Q: The target is a haloacid dehalogenase from Bacteroidota, with this sequence: MKYQCIIFDNDGVLVDSEAISNQVLVEMAASVGVPLALDDAIENFSGVSMSSTLDYLKTHAKTEFPDDFEQEFRRRTFDLFKTDLKPVQGVSRVLDELQQAGIPFCVASSGPREKIRLSLTTTGLITYFDQRIFSSYDINSWKPQPDIFLYAAREMGFQAANCAVIEDSLAGVKAATAGGFQAYAYGHAKNRTKLEALGATVFFDMKQLVPLLQTESF

The starting design is a 65-residue minibinder: MLTEKELREKIAKLPKKESEEIVKNSPNKEQAEEGMMFFAYPVMDYPLEEAVQIADLRVKELGFN

Structure prediction before any mutation:
Amino acid sequence: MKYQCIIFDNDGVLVDSEAISNQVLVEMAASVGVPLALDDAIENFSGVSMSSTLDYLKTHAKTEFPDDFEQEFRRRTFDLFKTDLKPVQGVSRVLDELQQAGIPFCVASSGPREKIRLSLTTTGLITYFDQRIFSSYDINSWKPQPDIFLYAAREMGFQAANCAVIEDSLAGVKAATAGGFQAYAYGHAKNRTKLEALGATVFFDMKQLVPLLQTESF
Amino acid sequence: MLTEKELREKIAKLPKKESEEIVKNSPNKEQAEEGMMFFAYPVMDYPLEEAVQIADLRVKELGFN
């Protein structure tokens, strides 16, 4: 392993929080007469702001649109977050391999510290991370600023050049490269080119990650 | 659904400085609300509906821009 430390993003990298949001969206869209297949929700609404999503639903609704739709969406999403959140496919094996290799790793996320803790608890990943959880709320700086990754590296005792950052977002890759980290992006076909243009090594299956971390970066 | 008085009583039990810093330093209103909700939820053991209401009122009270 050429890296001394691996810094993971949380949402979309460790935990499949988008699956929860898309599930709730499909159900609530149906309740206002907007039938939406899960694949269409993923393709068209993953990463889309709540306001844009609401505007779309209001435009297409076949029934009265509830005044409390956004609050109900947040309530249902949080409830499922506590009970149904799943790890990203294959990530547990990645963490096992890193742990067996004695390679330190941590999580660095834009989310509140307690949300990160809850997400790792629900998915069963919490035992891998212990106190190695770093939140933008701890330092009052958010991606695409590099500060969260620089903070994580410093707290772990490593320099940015010796750490890899595992991300899935444009803002996260921007933050990583701005901080002098090598970024590995868990991507989709639609965002591959943009992520590569920001300097990330893009991969599509968690099984690919450890082999990539063992090769020369681009 | 809690009254405004009941919500303010629960907000008064939050660590004051930390809750003000969450709102002051958040990059947007949505992040302030999420940060407040997850600050209130695990520490105060509030029910889900109350945590959402607390977050909404505290952010409005502090005047997020």

What site does it cover?

A: A mostly helical surface, where the target's Phe78 lies among Arg74, Arg75, Lys82, Glu114 and Lys115, with Tyr137, Asn140 and Trp142 to one side. All structures and binding effects here are computed predictions, not experimental measurements.

Q: Binder Val52, in helix 4, rests against target Arg75. What does Val52 to Tyr do?

A: It is expected to reduce affinity. The variant has no reliable placement on the target, perhaps because the ring needs more room than valine does.

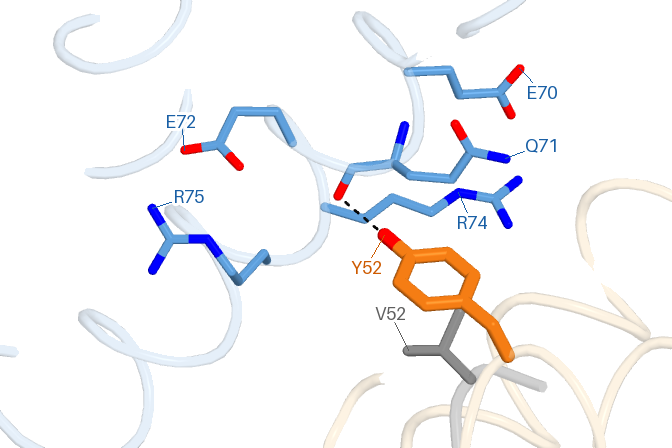
Val52 to Tyr near target Gln71, Arg74 and Arg75, with the old side chain gray, the new one orange and target residues blue. Here and below, any dashes link polar atoms that lie close in one sampled model; the text follows the consensus of the predictions, so the two can differ.

Q: And Leu57 to Ile, in the same helix, where leucine makes no consistent target contact?

A: Predicted affinity is essentially unchanged. Isoleucine makes no lasting contact either, so the starting sequence remains the working design.

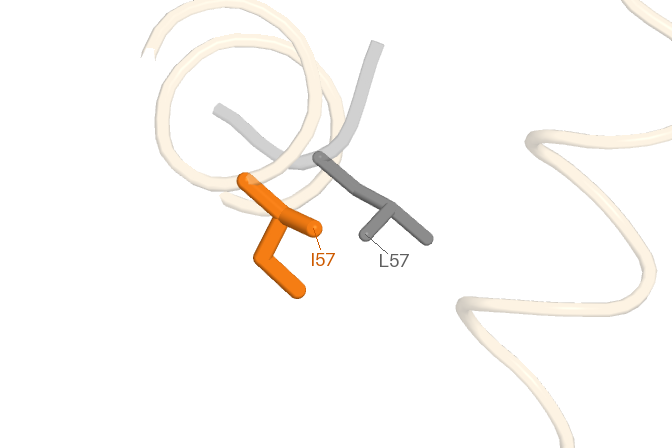
Leu57 to Ile, with no target residue near enough to draw.

Q: Binder Leu48, also in helix 4, lies against target Arg75 and Phe78. How does Leu48 to His fare?

A: It comes out behind in the prediction. Its contacts are uncertain, but a polar imidazole may be a poorer partner than leucine for the target's phenyl ring.

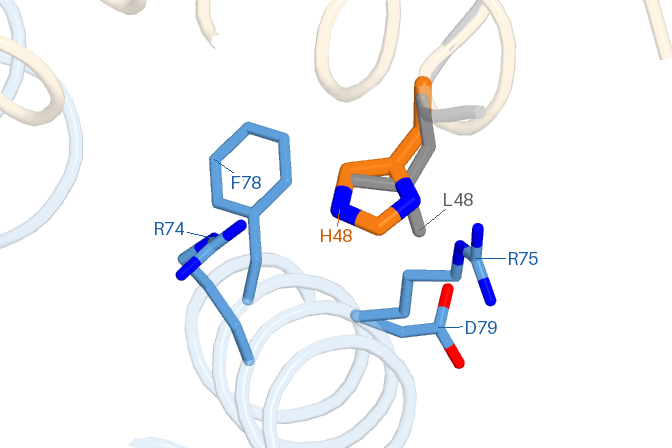
Leu48 to His, overlaid on the earlier pose beside target Arg75 and Phe78.

Q: In helix 3, binder Phe38 touches target Phe78, Pro112, Glu114 and Lys115. What about Phe38 to Asp?

A: The modelled interface deteriorates sharply, and no convincing arrangement emerges. Aspartate probably gives up broad nonpolar packing while bringing a negative charge near target Glu114.

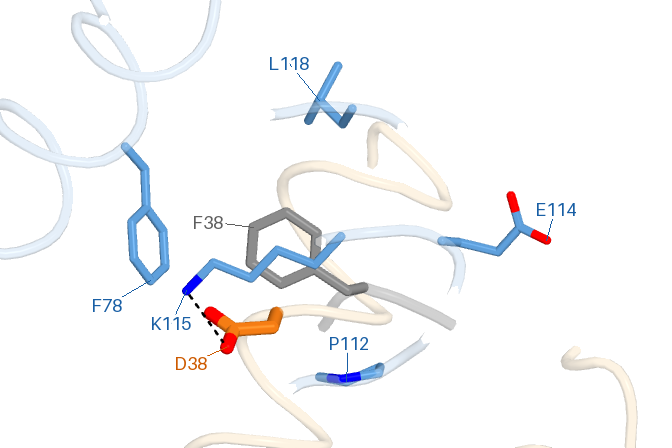
Phe38 to Asp among target Phe78, Pro112, Glu114, Lys115 and Leu118.

Q: Further along that helix, Pro42 contacts target Glu114. What follows from Pro42 to Ala?

A: The replacement is expected to reduce affinity. The binder's position becomes uncertain; proline's ring may supply a fit or backbone shape that alanine cannot.

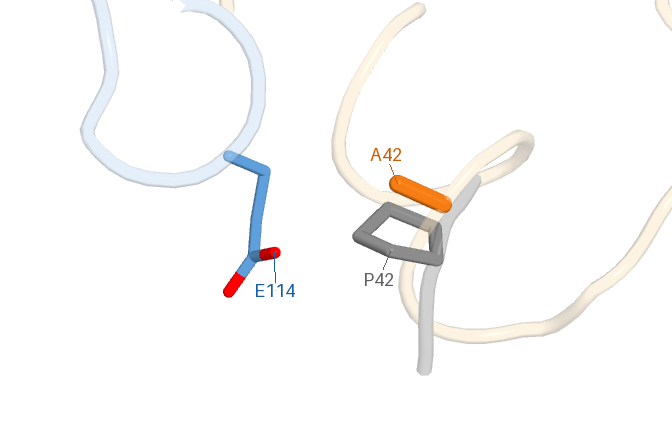
Pro42 to Ala beside target Glu114.

Q: And Pro42 to His, putting a larger side chain at that same contact?

A: This too falls behind in the prediction, without a dependable pose. Since smaller and larger residues both lose, proline's particular geometry seems to matter.

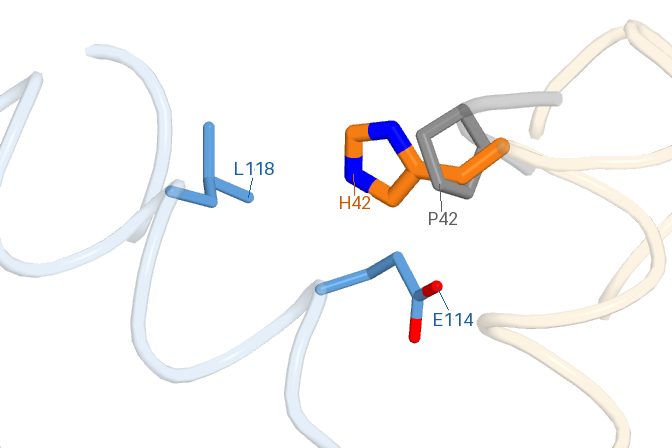
Pro42 to His near target Glu114 and Leu118.

Q: What does Phe38 to Trp do where phenylalanine meets target Phe78, Pro112, Glu114 and Lys115?

A: The prediction is about level, and the working design keeps phenylalanine. Tryptophan preserves those contacts and also reaches target Leu118, suggesting that either aromatic ring covers the patch adequately.

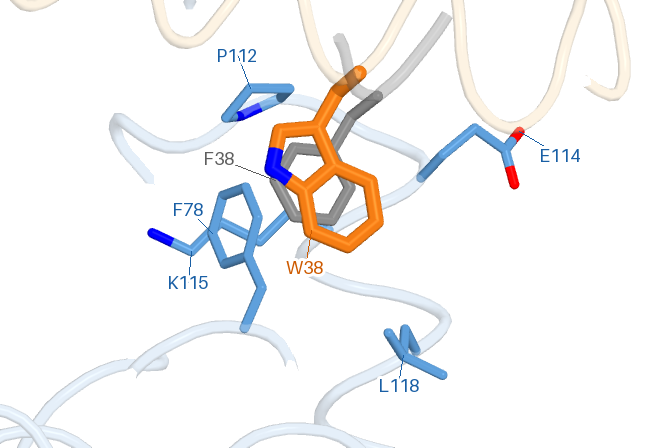
Phe38 to Trp among target Phe78, Pro112, Glu114, Lys115 and Leu118.

Q: Binder Glu34, in helix 3, touches target Pro112 and forms a salt bridge with target Lys115. What happens with Glu34 to Arg?

A: It is expected to reduce affinity greatly. No trustworthy contacts can be assigned, but reversing the charge plausibly turns attraction to that lysine into repulsion.

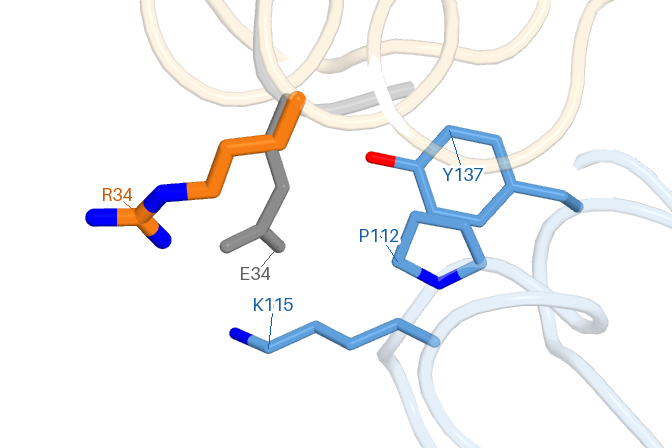
Glu34 to Arg, overlaid on the earlier pose near target Pro112, Lys115 and Tyr137.

Q: In helix 2, binder Asn25 sits against target Asn140. How about Asn25 to Met?

A: The modelled interface deteriorates, leaving the docking in doubt. A short amide may suit this polar neighbor better than a longer, greasy side chain.

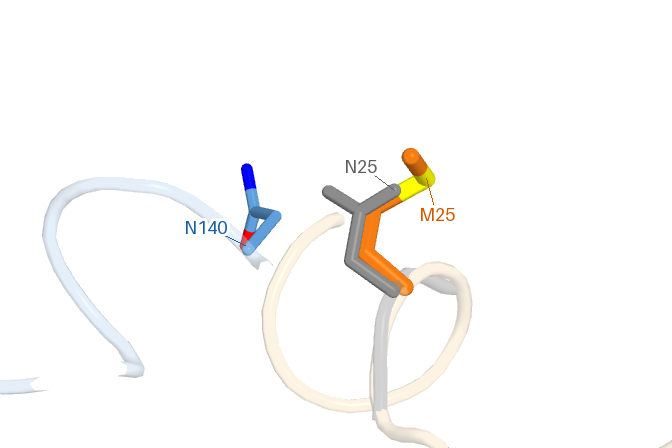
Asn25 to Met, overlaid on the earlier pose beside target Asn140.

Q: What about Phe38 to Arg, replacing the ring that lies between target Phe78 and Lys115?

A: That variant comes out far behind in the prediction and finds no settled position. With both charges costly and tryptophan tolerated, this spot appears to need a large, uncharged surface.

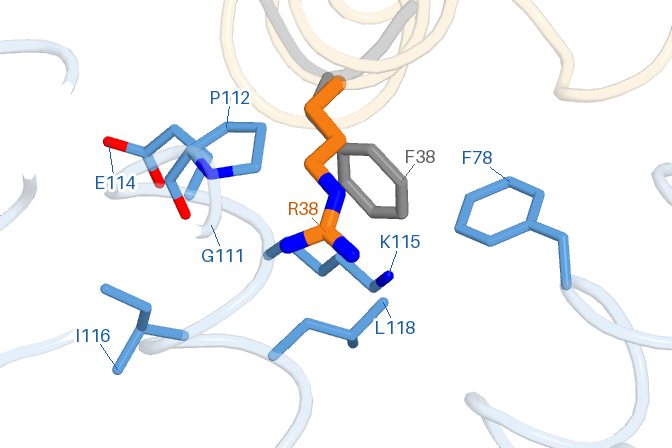
Phe38 to Arg, overlaid on the earlier pose near target Phe78, Glu114, Lys115 and Leu118.

Q: Binder Leu48 still contacts target Arg75 and Phe78. What does Leu48 to Phe give?

A: The modelled interface improves greatly, and this becomes the working design. Phenylalanine keeps both contacts and adds target Gln71 and Arg74. Its broad nonpolar face probably fits these side chains better than leucine or polar histidine.

The binder also shifts. Its Met37 now touches target Arg74, and its Glu30 forms a salt bridge with that arginine while approaching the like-charged target Glu70. Binder Glu33 loses its bridge to target Arg74, binder Gln31 its backbone hydrogen bond to target Tyr137, and binder Glu34 its contact with target Pro112. The gain may therefore extend beyond the ring itself.

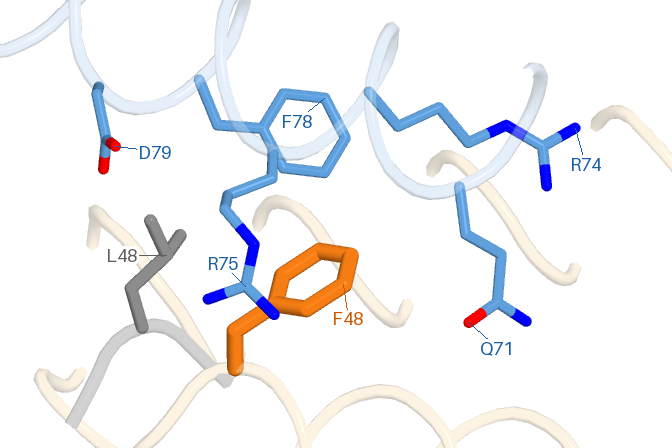
Leu48 to Phe among target Gln71, Arg74, Arg75 and Phe78.

Q: In this pose, binder Pro42 touches target Phe78, Lys82 and Leu118, and its backbone hydrogen-bonds to that lysine. What about Pro42 to Leu?

A: It is expected to reduce affinity. Leucine meets the same three residues, but the hydrogen bond disappears, again suggesting that proline sets a useful local shape.

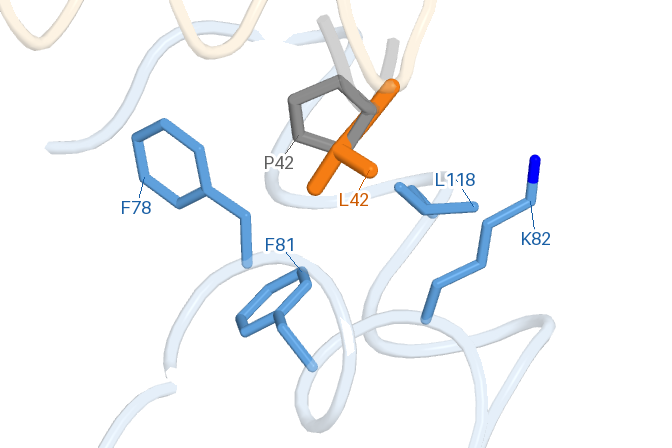
Pro42 to Leu near target Phe78, Phe81, Lys82 and Leu118.

Q: Binder Glu21, in helix 2, only grazes target Tyr137. How does Glu21 to Phe compare?

A: It comes out behind the working design in the prediction. The ring hardly reaches the tyrosine either, so it probably leaves nonpolar surface exposed for little return.

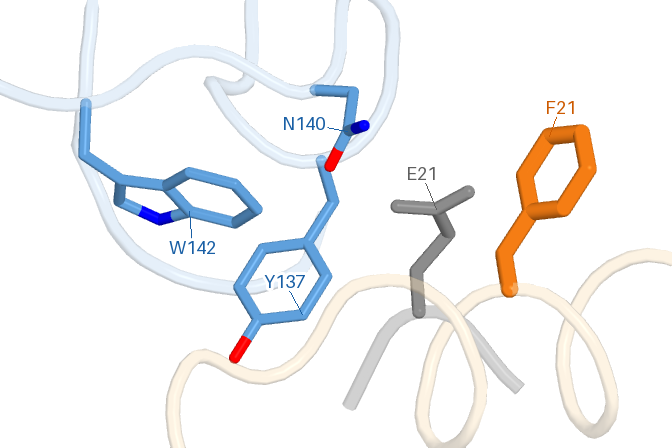
Glu21 to Phe near target Tyr137, Asn140 and Trp142.

Q: Asp45, in a binder loop, makes a salt bridge with target Lys82. What is the effect of Asp45 to Trp?

A: The modelled interface deteriorates severely, with no reliable pose. Tryptophan cannot pair charges with the lysine, and its bulk may add to the cost.

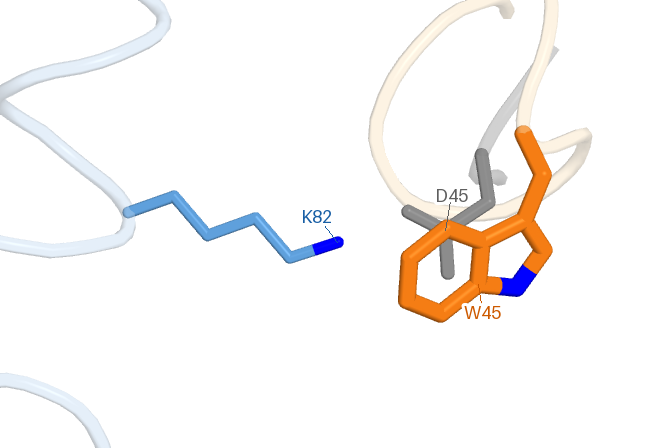
Asp45 to Trp, overlaid on the earlier pose beside target Lys82.

Q: And Glu21 to Lys, at the position that just brushes target Tyr137?

A: This is expected to enhance affinity, and it joins the working design. Lysine forms a salt bridge with target Asp138, a likely source of the gain that neither glutamate nor phenylalanine can offer.

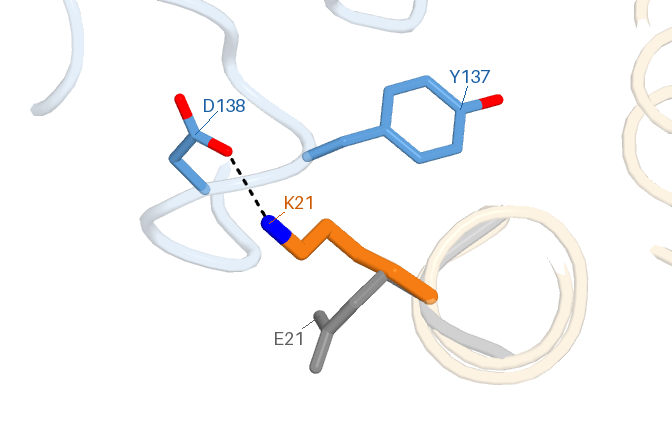
Glu21 to Lys near target Tyr137 and Asp138, with the old binder overlaid on the new pose.

Q: Binder Ser26, in a loop, leans on target Tyr137 and hydrogen-bonds to it. What does Ser26 to Ala do?

A: It comes out ahead in the prediction and is carried forward. Alanine stays against the tyrosine without the hydrogen bond. The contacts alone do not explain the gain, though burying a methyl may cost less than taking a hydroxyl out of water.

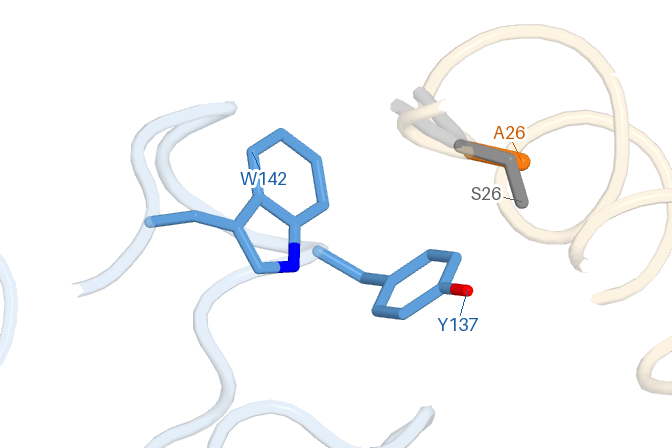
Ser26 to Ala beside target Tyr137 and Trp142.

Q: Binder Glu34 now rests against target Phe78. How does Glu34 to Leu fare?

A: It is expected to reduce affinity substantially, so glutamate stays. The variant's placement is uncertain, and the old contact does not account for the loss. As arginine also does poorly here, negative charge may be useful near target Arg74 and Lys115.

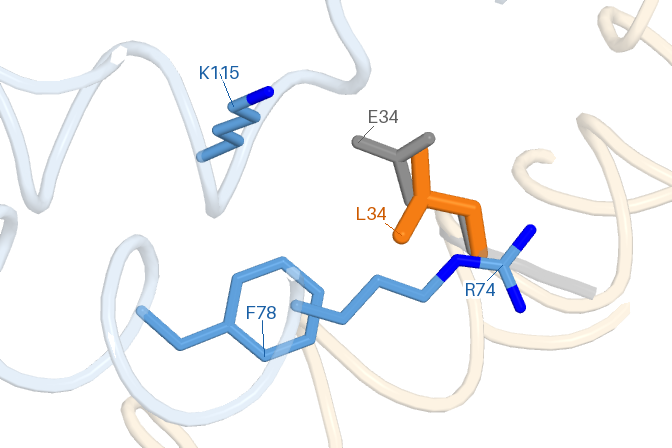
Glu34 to Leu, overlaid on the earlier pose near target Arg74, Phe78 and Lys115.

Q: Which design ranks highest overall?

A: The one combining Leu48 to Phe, Glu21 to Lys and Ser26 to Ala. It comes out far ahead of the start in the prediction, with a confidently modelled interface. Its sequence is: MLTEKELREKIAKLPKKESEKIVKNAPNKEQAEEGMMFFAYPVMDYPFEEAVQIADLRVKELGFN

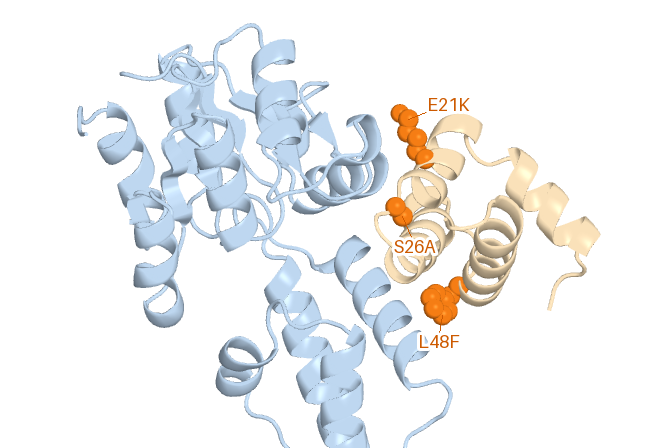
The whole final complex, with the target pale blue, the binder pale orange and side chains that differ from the start as orange spheres.

Q: What does this target want from a binder?

A: The predictions favor nonpolar packing around target Phe78. On the binder, that means phenylalanine at 48, an aromatic ring at 38 and proline at 42, with Met37 and Tyr41 touching the same target residue.

Around that center, they favor complementary charges: binder Lys21 for target Asp138, binder Asp45 for target Lys82, and glutamate at binder position 34. Beside target Tyr137, they prefer the binder's polar Asn25 and small Ala26.

They disfavor a charge at binder position 38, histidine at 48, tyrosine at 52 and giving up Pro42. They also discourage hydrophobic replacements at 21, 25, 34 and 45, where the polar residues fare better.